# Reading an antibody interface on a winged helix domain

The target is an ArnR1-like protein from Pyrobaculum that contains a winged helix-turn-helix domain. The sequence used here may represent only one domain of it.

Target sequence: MIDVKDLASRITVADVAVLAVLFAYGGELAEGDLLYHVSKLGYDAELRYLWELKLVEFDAGYWRLTRRGVELLEAVDDVMKLFDRAKIRERIKAKK

The binder is an antibody Fv with a heavy and a light chain. Residues are numbered sequentially along each chain, not by a standard antibody scheme.

Starting binder: VH: EVQLQQSGAELVKPGASVKLSCTASGFSIADDLIHWVKQRPEQGLEWIGRIDVFNGVIRYDPKFQGKATITADTSSNSAYLQVSSLTSEDTAVYYCARDVNDKQALAYWGQGTSVTVSS VL: DIQMTQTTSSLSASLGDRVTISCRASQDISNYLNWYQQKPDGTVKLLIYYASRLDSGVPSRFSGSGSGTDYSLTISNLEQEDVATYFCQQSFSYPLTFGGGTKLEIK

This is the structural model for those sequences.
């Protein structure tokens, strides 16, 4: 099993968008709906790659978010909290 | 070892409801899909529905929508099937089964629970 | 809904025989086809998944074949323990559906 932190170095923002869309819609979507919502965010992602990494599962035409997929989203959330605590956006604006 | 232990036989009256249990050992029900299957006497198997316990998503055969209710309780590692408004057509053996994702098949089955609806 | 048809409802054969049980889907199910064995006591086991993949611990005298709409389960060198009812089941789309079953008896 690949460590979640190692997985983060091997995936793209588009891959994270797939996981986030699944999470936002209750953890499961039909393939067409999933791809539609991801495309509306401006991304194009490879579902097979995420399946190979065990971040999603396929079930009778539906894609399901796994525990590993949620763990990756949590790692992303931890980074975003670090951004908030470090005031990164405010510091960038201050440098004009 | 993976096991699914089901609750005991039920003798119930028409119009009542029954709630059957399915307790897992050797795995967490939150890691896989739990399905329910009905078999009437001397008849074939009918898929009722399944629950993804981790995500809380439930899917039913339309024939059982409103008739059957699938729930789960992770603290007891158990899934449940409630069958309401019982009639003689609900007299059957009810199985729970574990769907293993990389097989997309019902890899492990409980022993079945016999429900008899009788006046 | 995808209908699964097993036209042979019962089958009688001798020990050591080779038997074939057929299953037809009402539409292409792309090998999302499983086979189950139900013993007389009601015990159910997965035999074959994805049309031809043998489940762990299942004897190699069992095999699955087919594609599209037509699938088969073959039992070679029939043994007394093979007395059971055999069901095919599609996992291509919900609702999941089973064939009507083929009851195998030994003469």
């Amino acid at each position: 099993m690949i460590d979640v932190k190692d997985l983060a170095s091997r995936i793209t923002v588009a891959d994270v968008a797939v996981l986030a869309v699944l999470f936002a819609y209750g953890g499961e979507l039909a393939e067409g709906d999933l791809l539609y919502h991801v495309s509306k965010l401006g991304y194009d992602a490879e579902l097979r790659y995420l399946w190979e990494l065990k971040l999603v599962e396929f079930d009778a035409g539906y894609w399901r978010l796994t525990r590993r997929g949620v763990e990756l989203l949590e790692a992303v959330d931890d980074v975003m909290k670090l951004f908030d605590r470090a005031k990164i956006r405010e510091r960038i604006k201050a440098k004009k | 070892e993976v096991q699914l232990q089901q609750s005991g036989a039920e003798l119930v009256k028409p119009g009542a409801s029954v709630k059957l249990s399915c307790t897992a050992s050797g795995f967490s029900i939150a890691d896989d899909l739990i399905h329910w299957v009905k078999q009437r006497p001397e008849q074939g198997l009918e898929w009722i529905g399944r629950i993804d316990v981790f995500n809380g998503v439930i899917r039913y055969d339309p024939k059982f929508q409103g008739k059957a209710t699938i729930t789960a309780d992770t603290s007891s590692n158990s899934a449940y099937l409630q069958v309401s408004s019982l009639t003689s057509e609900d007299t059957a053996v009810y199985y729970c089964a574990r769907d293993v994702n990389d097989k997309q098949a019902l890899a492990y089955w409980g022993q079945g629970t016999s429900v008899t609806v009788s006046s | 809904d995808i209908q699964m048809t097993q036209t042979t409802s019962s089958l009688s054969a001798s020990l050591g025989d080779r038997v074939t049980i057929s299953c037809r889907a009402s539409q292409d199910i792309s090998n999302y086809l499983n086979w189950y064995q139900q013993k007389p006591d009601g015990t159910v086991k997965l035999l074959i998944y994805y049309a031809s993949r043998l489940d762990s611990g299942v004897p190699s005298r069992f095999s699955g074949s087919g594609s599209g709409t037509d699938y088969s389960l073959t039992i070679s060198n029939l043994e007394q323990e093979d007395v059971a009812t055999y069901f095919c089941q599609q996992s291509f789309s919900y609702p999941l559906t089973f064939g009507g079953g083929t009851k195998l008896e030994i003469k």

The target site centers on strand residues E28, E57, F58, D59, Y62, R64 and L65. Around them lie loop residues G26, G27, K54, A60, G61 and T66, and helix residues W51, R67 and V70.

All structures and binding effects here come from evaluating computer-modelled interfaces, and none is measured. Each mutant is compared with the parent sequence, meaning the best design up to that point.

## The strand surface and the neighboring loop

Heavy L33F+N101L is expected to reduce affinity sharply. In the parent sequence, heavy L33 in CDR-H1 rests against target D59 and R64, while heavy N101 in CDR-H3 lies against target E57. The mutant cannot be placed reliably on the target. Phenylalanine may crowd the strands, and leucine offers no polar partner to a glutamate, but the two effects cannot be separated. The parent stays.

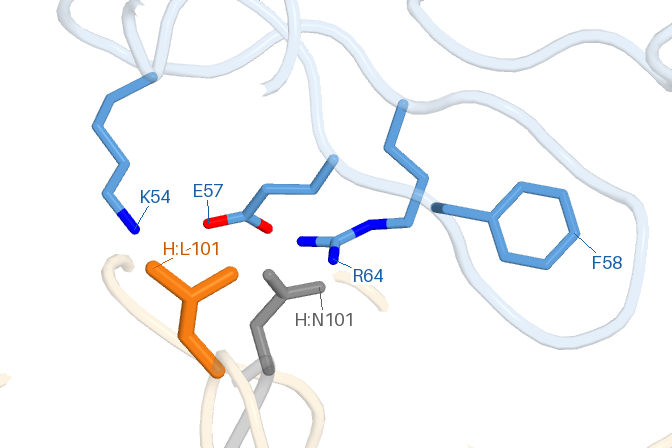
Heavy N101L is overlaid on the parent pose near target K54, E57, F58 and R64, with the old side chain gray, the new one orange and target residues blue. Each close-up shows one of several predicted models, with close polar atoms joined by dashes; the discussion ignores those that don't recur across predictions.

Heavy R59Y+N101H is also expected to hurt badly. Heavy R59, in CDR-H2, forms a salt bridge with target E28 and both hydrogen-bonds to and packs against target Y62. Tyrosine lacks its positive charge, and histidine puts a ring beside target E57. No dependable pose emerges to show which matters more, and neither substitution is kept.

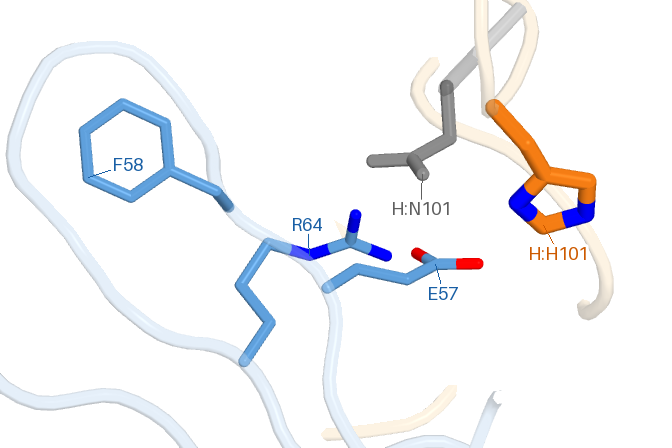
Heavy N101H is overlaid on the parent pose beside target E57, F58 and R64.

Heavy N55H is expected to enhance affinity. The asparagine, in CDR-H2, touches target G27 and hydrogen-bonds to the backbone of target G27 and L65. Histidine keeps the bond to L65, gives up the one to G27, and lies against both residues. Elsewhere, heavy F54 loses contact with target T66, and heavy R50 comes close to the like-charged target R64. The ring's added packing may help, though these mixed changes do not clearly explain the gain. This mutant becomes the parent sequence.

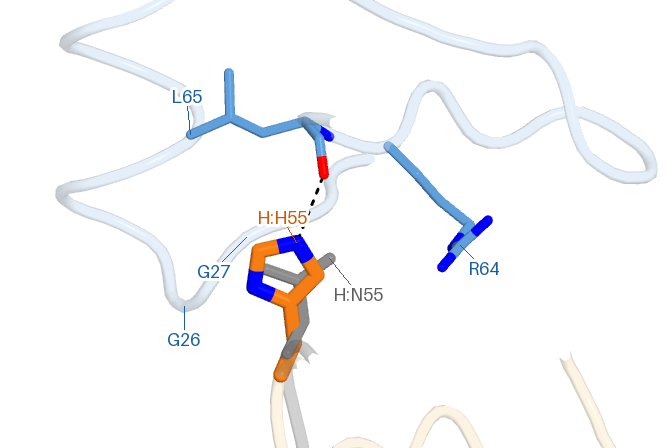
Heavy N55H is shown with target G26, G27, R64 and L65.

For heavy D31Q+R59Y, a large loss of affinity is expected. Heavy D31, in CDR-H1, forms a salt bridge with target R67, so this mutant neutralizes the partners of both target R67 and E28. Glutamine and tyrosine can hydrogen-bond but cannot form ion pairs. The modelled pose is too uncertain to interpret, and the parent is unchanged.

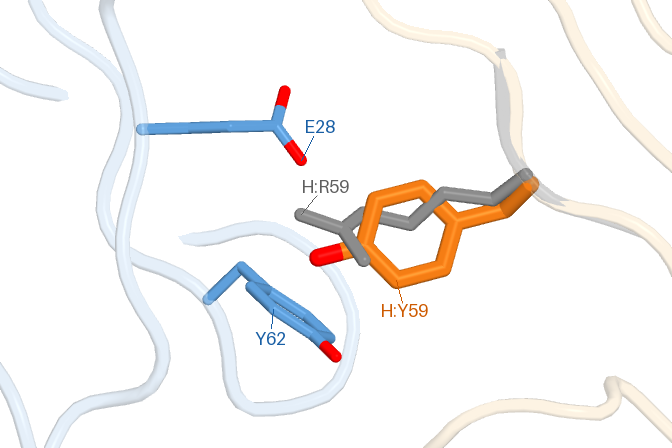
Heavy R59Y is superimposed on the parent pose next to target E28 and Y62.

## Around target D59 and G27

Heavy H55N+D99F is expected to enhance affinity greatly. The restored asparagine again hydrogen-bonds to the backbone of target G27 as well as L65. In CDR-H3, heavy D99 sits close to target D59, negative charge against negative charge, whereas phenylalanine only grazes that residue. Heavy N101 gains a hydrogen bond to target W51, heavy D52 and F54 pack against target R64 and T66 respectively, and heavy R50 no longer crowds target R64. Heavy Q104 stops packing against target F58.

Because heavy position 55 has reverted, this mutant differs from the starting design only by heavy D99F, and it is predicted to bind far better than that design too. Relief of charge repulsion is the likely reason, since the ring itself makes so little contact. This is the new parent sequence.

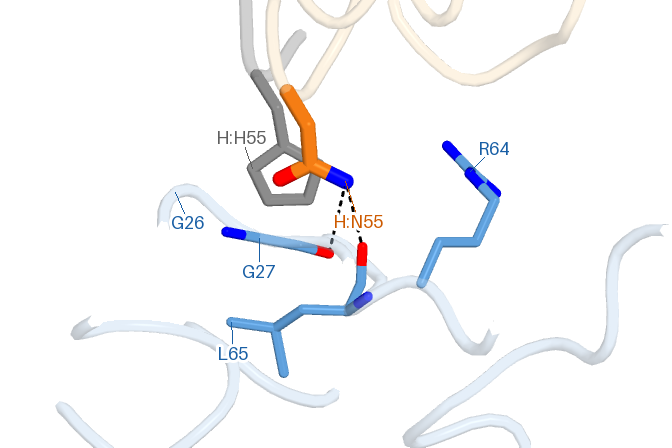
Heavy H55N appears beside target G26, G27, R64 and L65.

Heavy R50K is expected to leave affinity about the same. The arginine, in CDR-H2, forms salt bridges with target E28 and D59, and lysine reproduces them. A positive charge on a long side chain seems to matter more here than arginine's particular shape. With no clear gain, the parent keeps arginine.

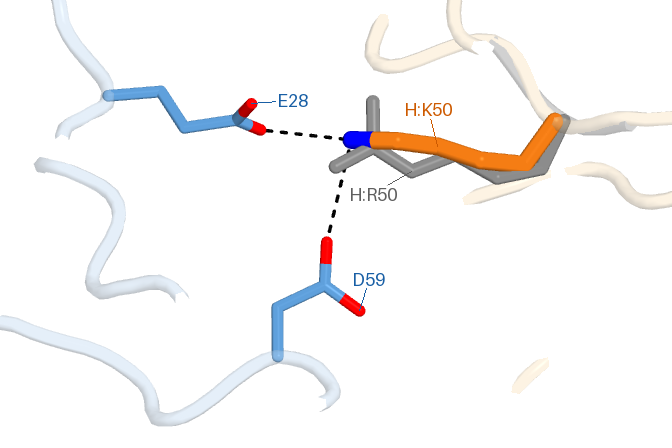
Heavy R50K is shown with target E28 and D59.

Made in the new parent sequence, heavy N55H is expected neither to help nor to hurt. Histidine again trades the hydrogen bond to target G27 for packing against target L65, while heavy D52 shifts its packing from target R64 to E28. The earlier benefit evidently depends on background, and the contacts do not reveal why. Asparagine stays. That the two residues perform alike here supports crediting heavy D99F for the large gain.

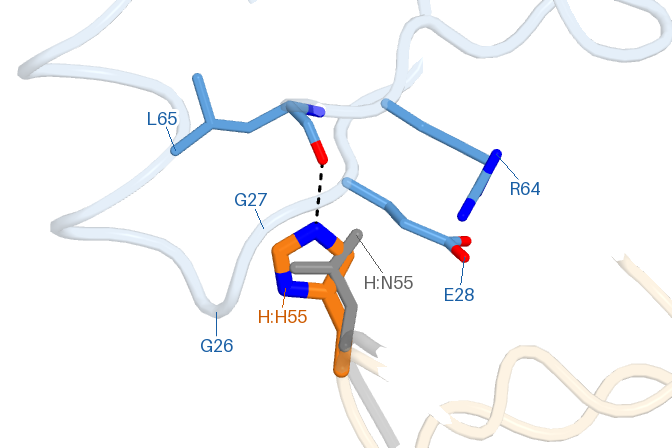
Heavy N55H is shown among target G26, G27, E28, R64 and L65.

Little change in affinity is expected from heavy F99Y. Like phenylalanine, tyrosine only brushes target D59, and its hydroxyl adds no evident interaction. Both rings are uncharged, which fits the idea that removing the aspartate is what counts. The parent retains phenylalanine.

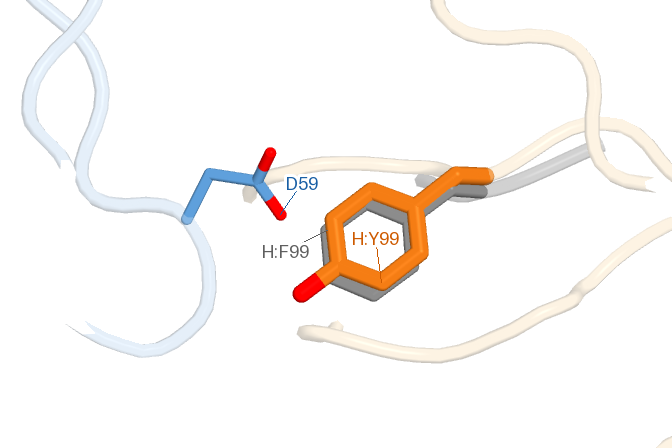
Heavy F99Y is drawn next to target D59.

## From target R67 across to W51

Heavy D31H+V57S is expected to reduce affinity. Histidine still lies against target R67 but loses the aspartate's salt bridge. In CDR-H2, serine replaces valine's packing against target E28 with a hydrogen bond, and heavy D52 also loses its packing against target R64. The new bond apparently does not repay these losses, although neither substitution can be blamed alone. Both are dropped.

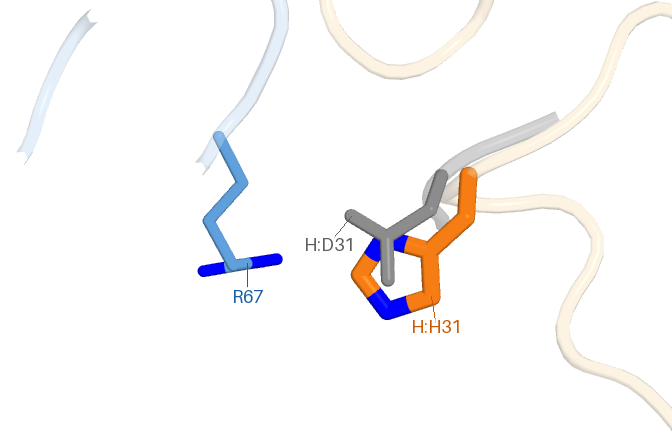
Heavy D31H is shown beside target R67.

Heavy R59G combined with light S93D (R59G+S93D) is expected to hurt severely. Glycine removes the whole side chain that engages target E28 and Y62. Light S93, in CDR-L3, has only marginal contact with target A60, and aspartate there brings negative charge toward an already acidic region. Either could contribute, and the mutant has no well-defined pose. The parent stands.

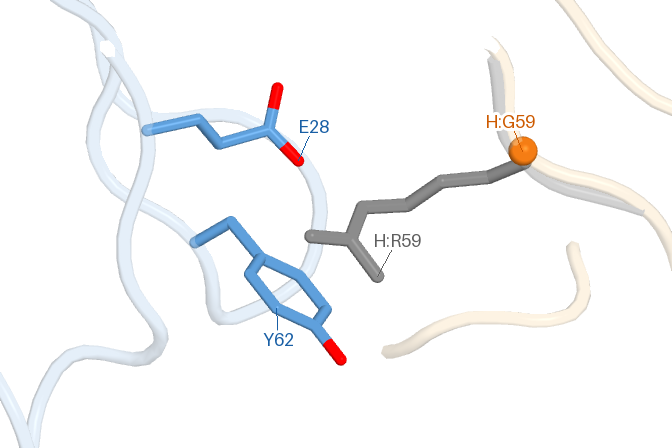
Heavy R59G is laid onto the parent pose near target E28 and Y62.

Heavy Q104A is expected to lower affinity. In the parent sequence, this CDR-H3 glutamine packs against target W51 and hydrogen-bonds to the backbone of target F58. Alanine makes no lasting contact, and light Y32 in CDR-L1 also loses its packing against target F58. Glutamine's reach and amide group probably secure this edge of the interface, so the loss extends to a neighbor. Glutamine is retained.

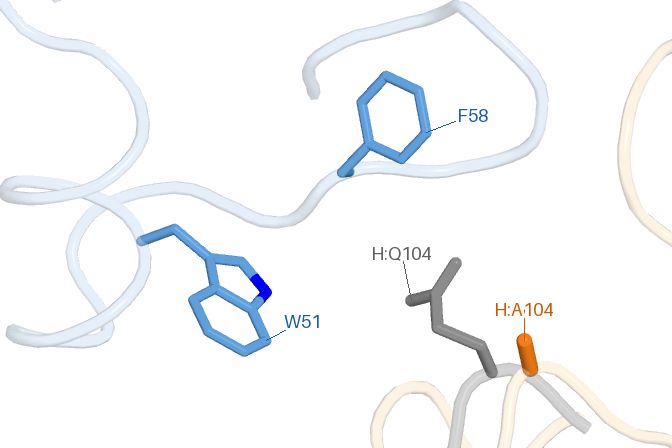
Heavy Q104A is shown with target W51 and F58.

## CDR-H2 against the strands and helix

A steep drop in affinity is expected for heavy R50Y. Tyrosine cannot form the arginine's salt bridges with target E28 and D59, and no reliable pose is found. Since lysine is tolerated, loss of positive charge is the likely cause, with the rigid ring perhaps fitting poorly as well. The substitution is discarded.

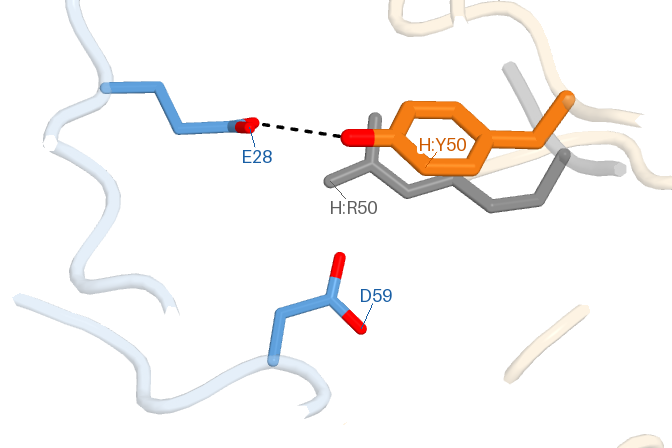
Heavy R50Y is overlaid on the parent pose with target E28 and D59.

On its own, heavy R59Y is expected to reduce affinity strongly. Tyrosine still packs against target Y62 but loses the hydrogen bond to it and the salt bridge to target E28. The disturbance spreads: heavy N55 lets go of target G27, heavy D52 stops packing against target R64, and heavy R50 nears that like-charged arginine. New packing of heavy F99 against target D59 does not compensate.

Packing against target Y62 thus seems insufficient without arginine's charge and hydrogen bonding. This substitution could by itself account for the losses in the earlier mutants containing it, which therefore say little about heavy N101H or D31Q. The parent keeps arginine.

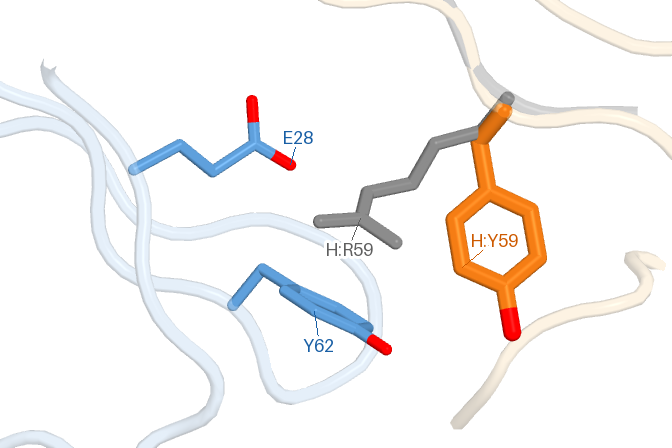
Heavy R59Y is shown against target E28 and Y62.

Heavy F54L is expected to have little effect on affinity. Phenylalanine spans target T66, R67 and V70, while leucine reaches only T66. Heavy R50 loses its salt bridge to target D59 and approaches target R64, heavy N55 loses its bond to target G27, and heavy D52 loses packing against target R64. Heavy D32 nears the like-charged target E57, and heavy F99 gains packing against target D59. These mostly unfavorable changes do not explain the neutral outcome, a reminder that contacts are an imperfect guide. The parent is unchanged.

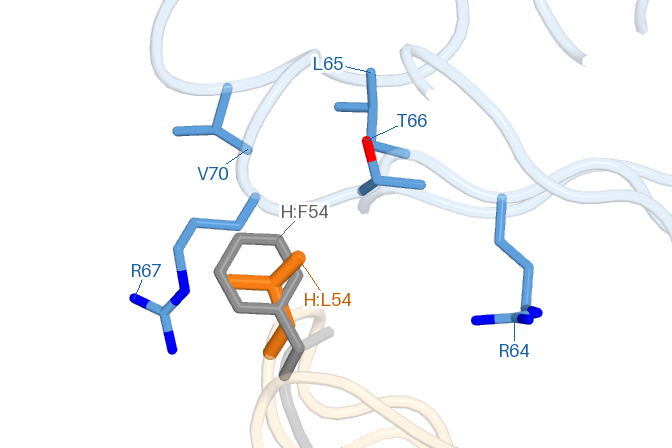
Heavy F54L is shown with target R64, L65, T66, R67 and V70.

## The side chains flanking target D59

Heavy L33N+R50P is expected to hurt greatly. Asparagine replaces the nonpolar side chain lying against target D59 and R64. Proline removes the charge that pairs with target E28 and D59 and may distort the binder's backbone. The mutant yields no trustworthy pose. The charge loss fits the heavy R50Y result, but the share due to heavy L33N is unknown. Neither is carried forward.

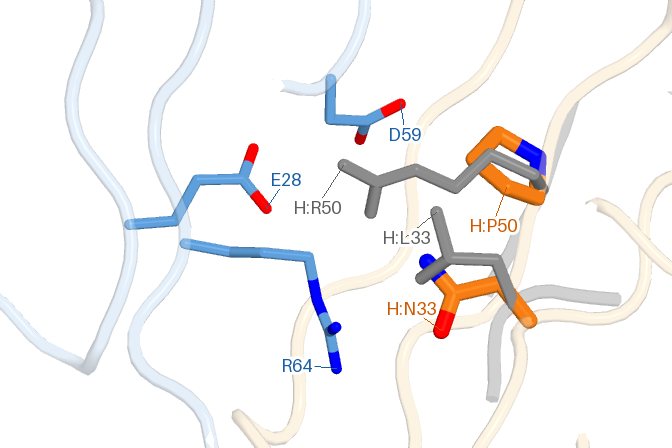
Heavy L33N+R50P is overlaid on the parent pose near target E28, D59 and R64.

Heavy L33I together with light Y94F (L33I+Y94F) is expected to reduce affinity. Isoleucine, which branches closer to the backbone than leucine, keeps contact with target R64 but not D59. In CDR-L3, phenylalanine preserves tyrosine's packing against target D59, A60 and Y62 but lacks the hydroxyl that hydrogen-bonds to D59. Each conservative change takes something from target D59, a plausible cause that cannot be assigned to either alone. The parent stays.

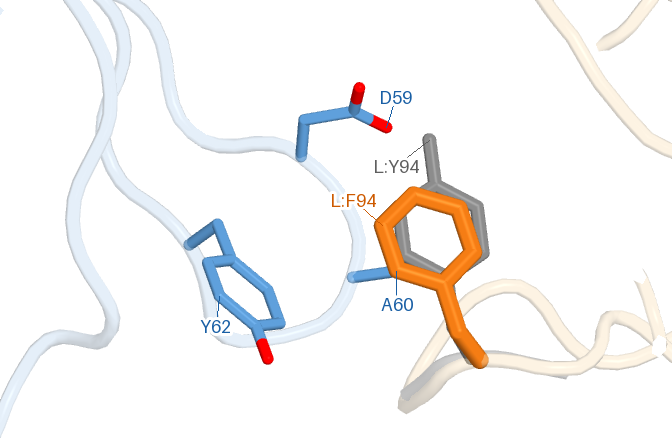
Light Y94F is shown with target D59, A60 and Y62.

## What this target wants from a binder

The best design overall is the starting antibody with heavy D99F alone, and it is expected to have much higher affinity than the start.

Final binder: VH: EVQLQQSGAELVKPGASVKLSCTASGFSIADDLIHWVKQRPEQGLEWIGRIDVFNGVIRYDPKFQGKATITADTSSNSAYLQVSSLTSEDTAVYYCARFVNDKQALAYWGQGTSVTVSS VL: DIQMTQTTSSLSASLGDRVTISCRASQDISNYLNWYQQKPDGTVKLLIYYASRLDSGVPSRFSGSGSGTDYSLTISNLEQEDVATYFCQQSFSYPLTFGGGTKLEIK

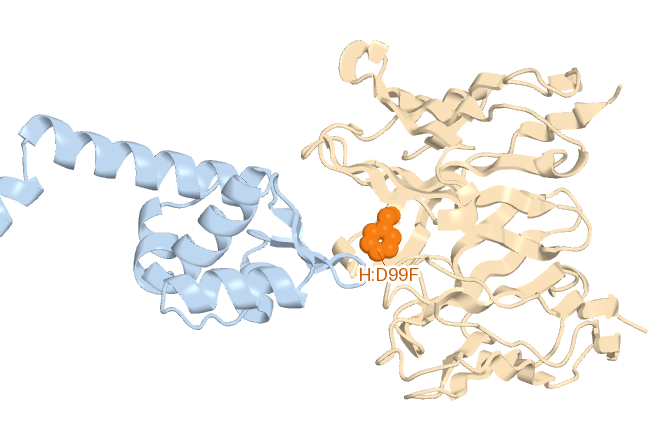
The final complex has the target in pale blue, the binder in pale orange and the side chain that differs from the start as orange spheres.

Above all, the predictions favor charge complementarity around target E28 and D59. They favor arginine or lysine at heavy position 50, arginine at heavy position 59, and an uncharged residue at heavy position 99, where phenylalanine and tyrosine serve equally. At heavy position 104 they favor a long polar side chain such as glutamine, reaching target W51 and the F58 backbone.

With less certainty, because the evidence comes from paired substitutions, they favor keeping heavy D31 opposite target R67, heavy V57 against target E28, heavy N101 beside target E57, and heavy L33 and light Y94 around target D59. Heavy position 54 accepts phenylalanine or leucine, and heavy position 55 accepts asparagine or histidine.

The predictions disfavor an acidic side chain next to target D59, neutral replacements at heavy positions 50 and 59, and shortening heavy Q104 to alanine.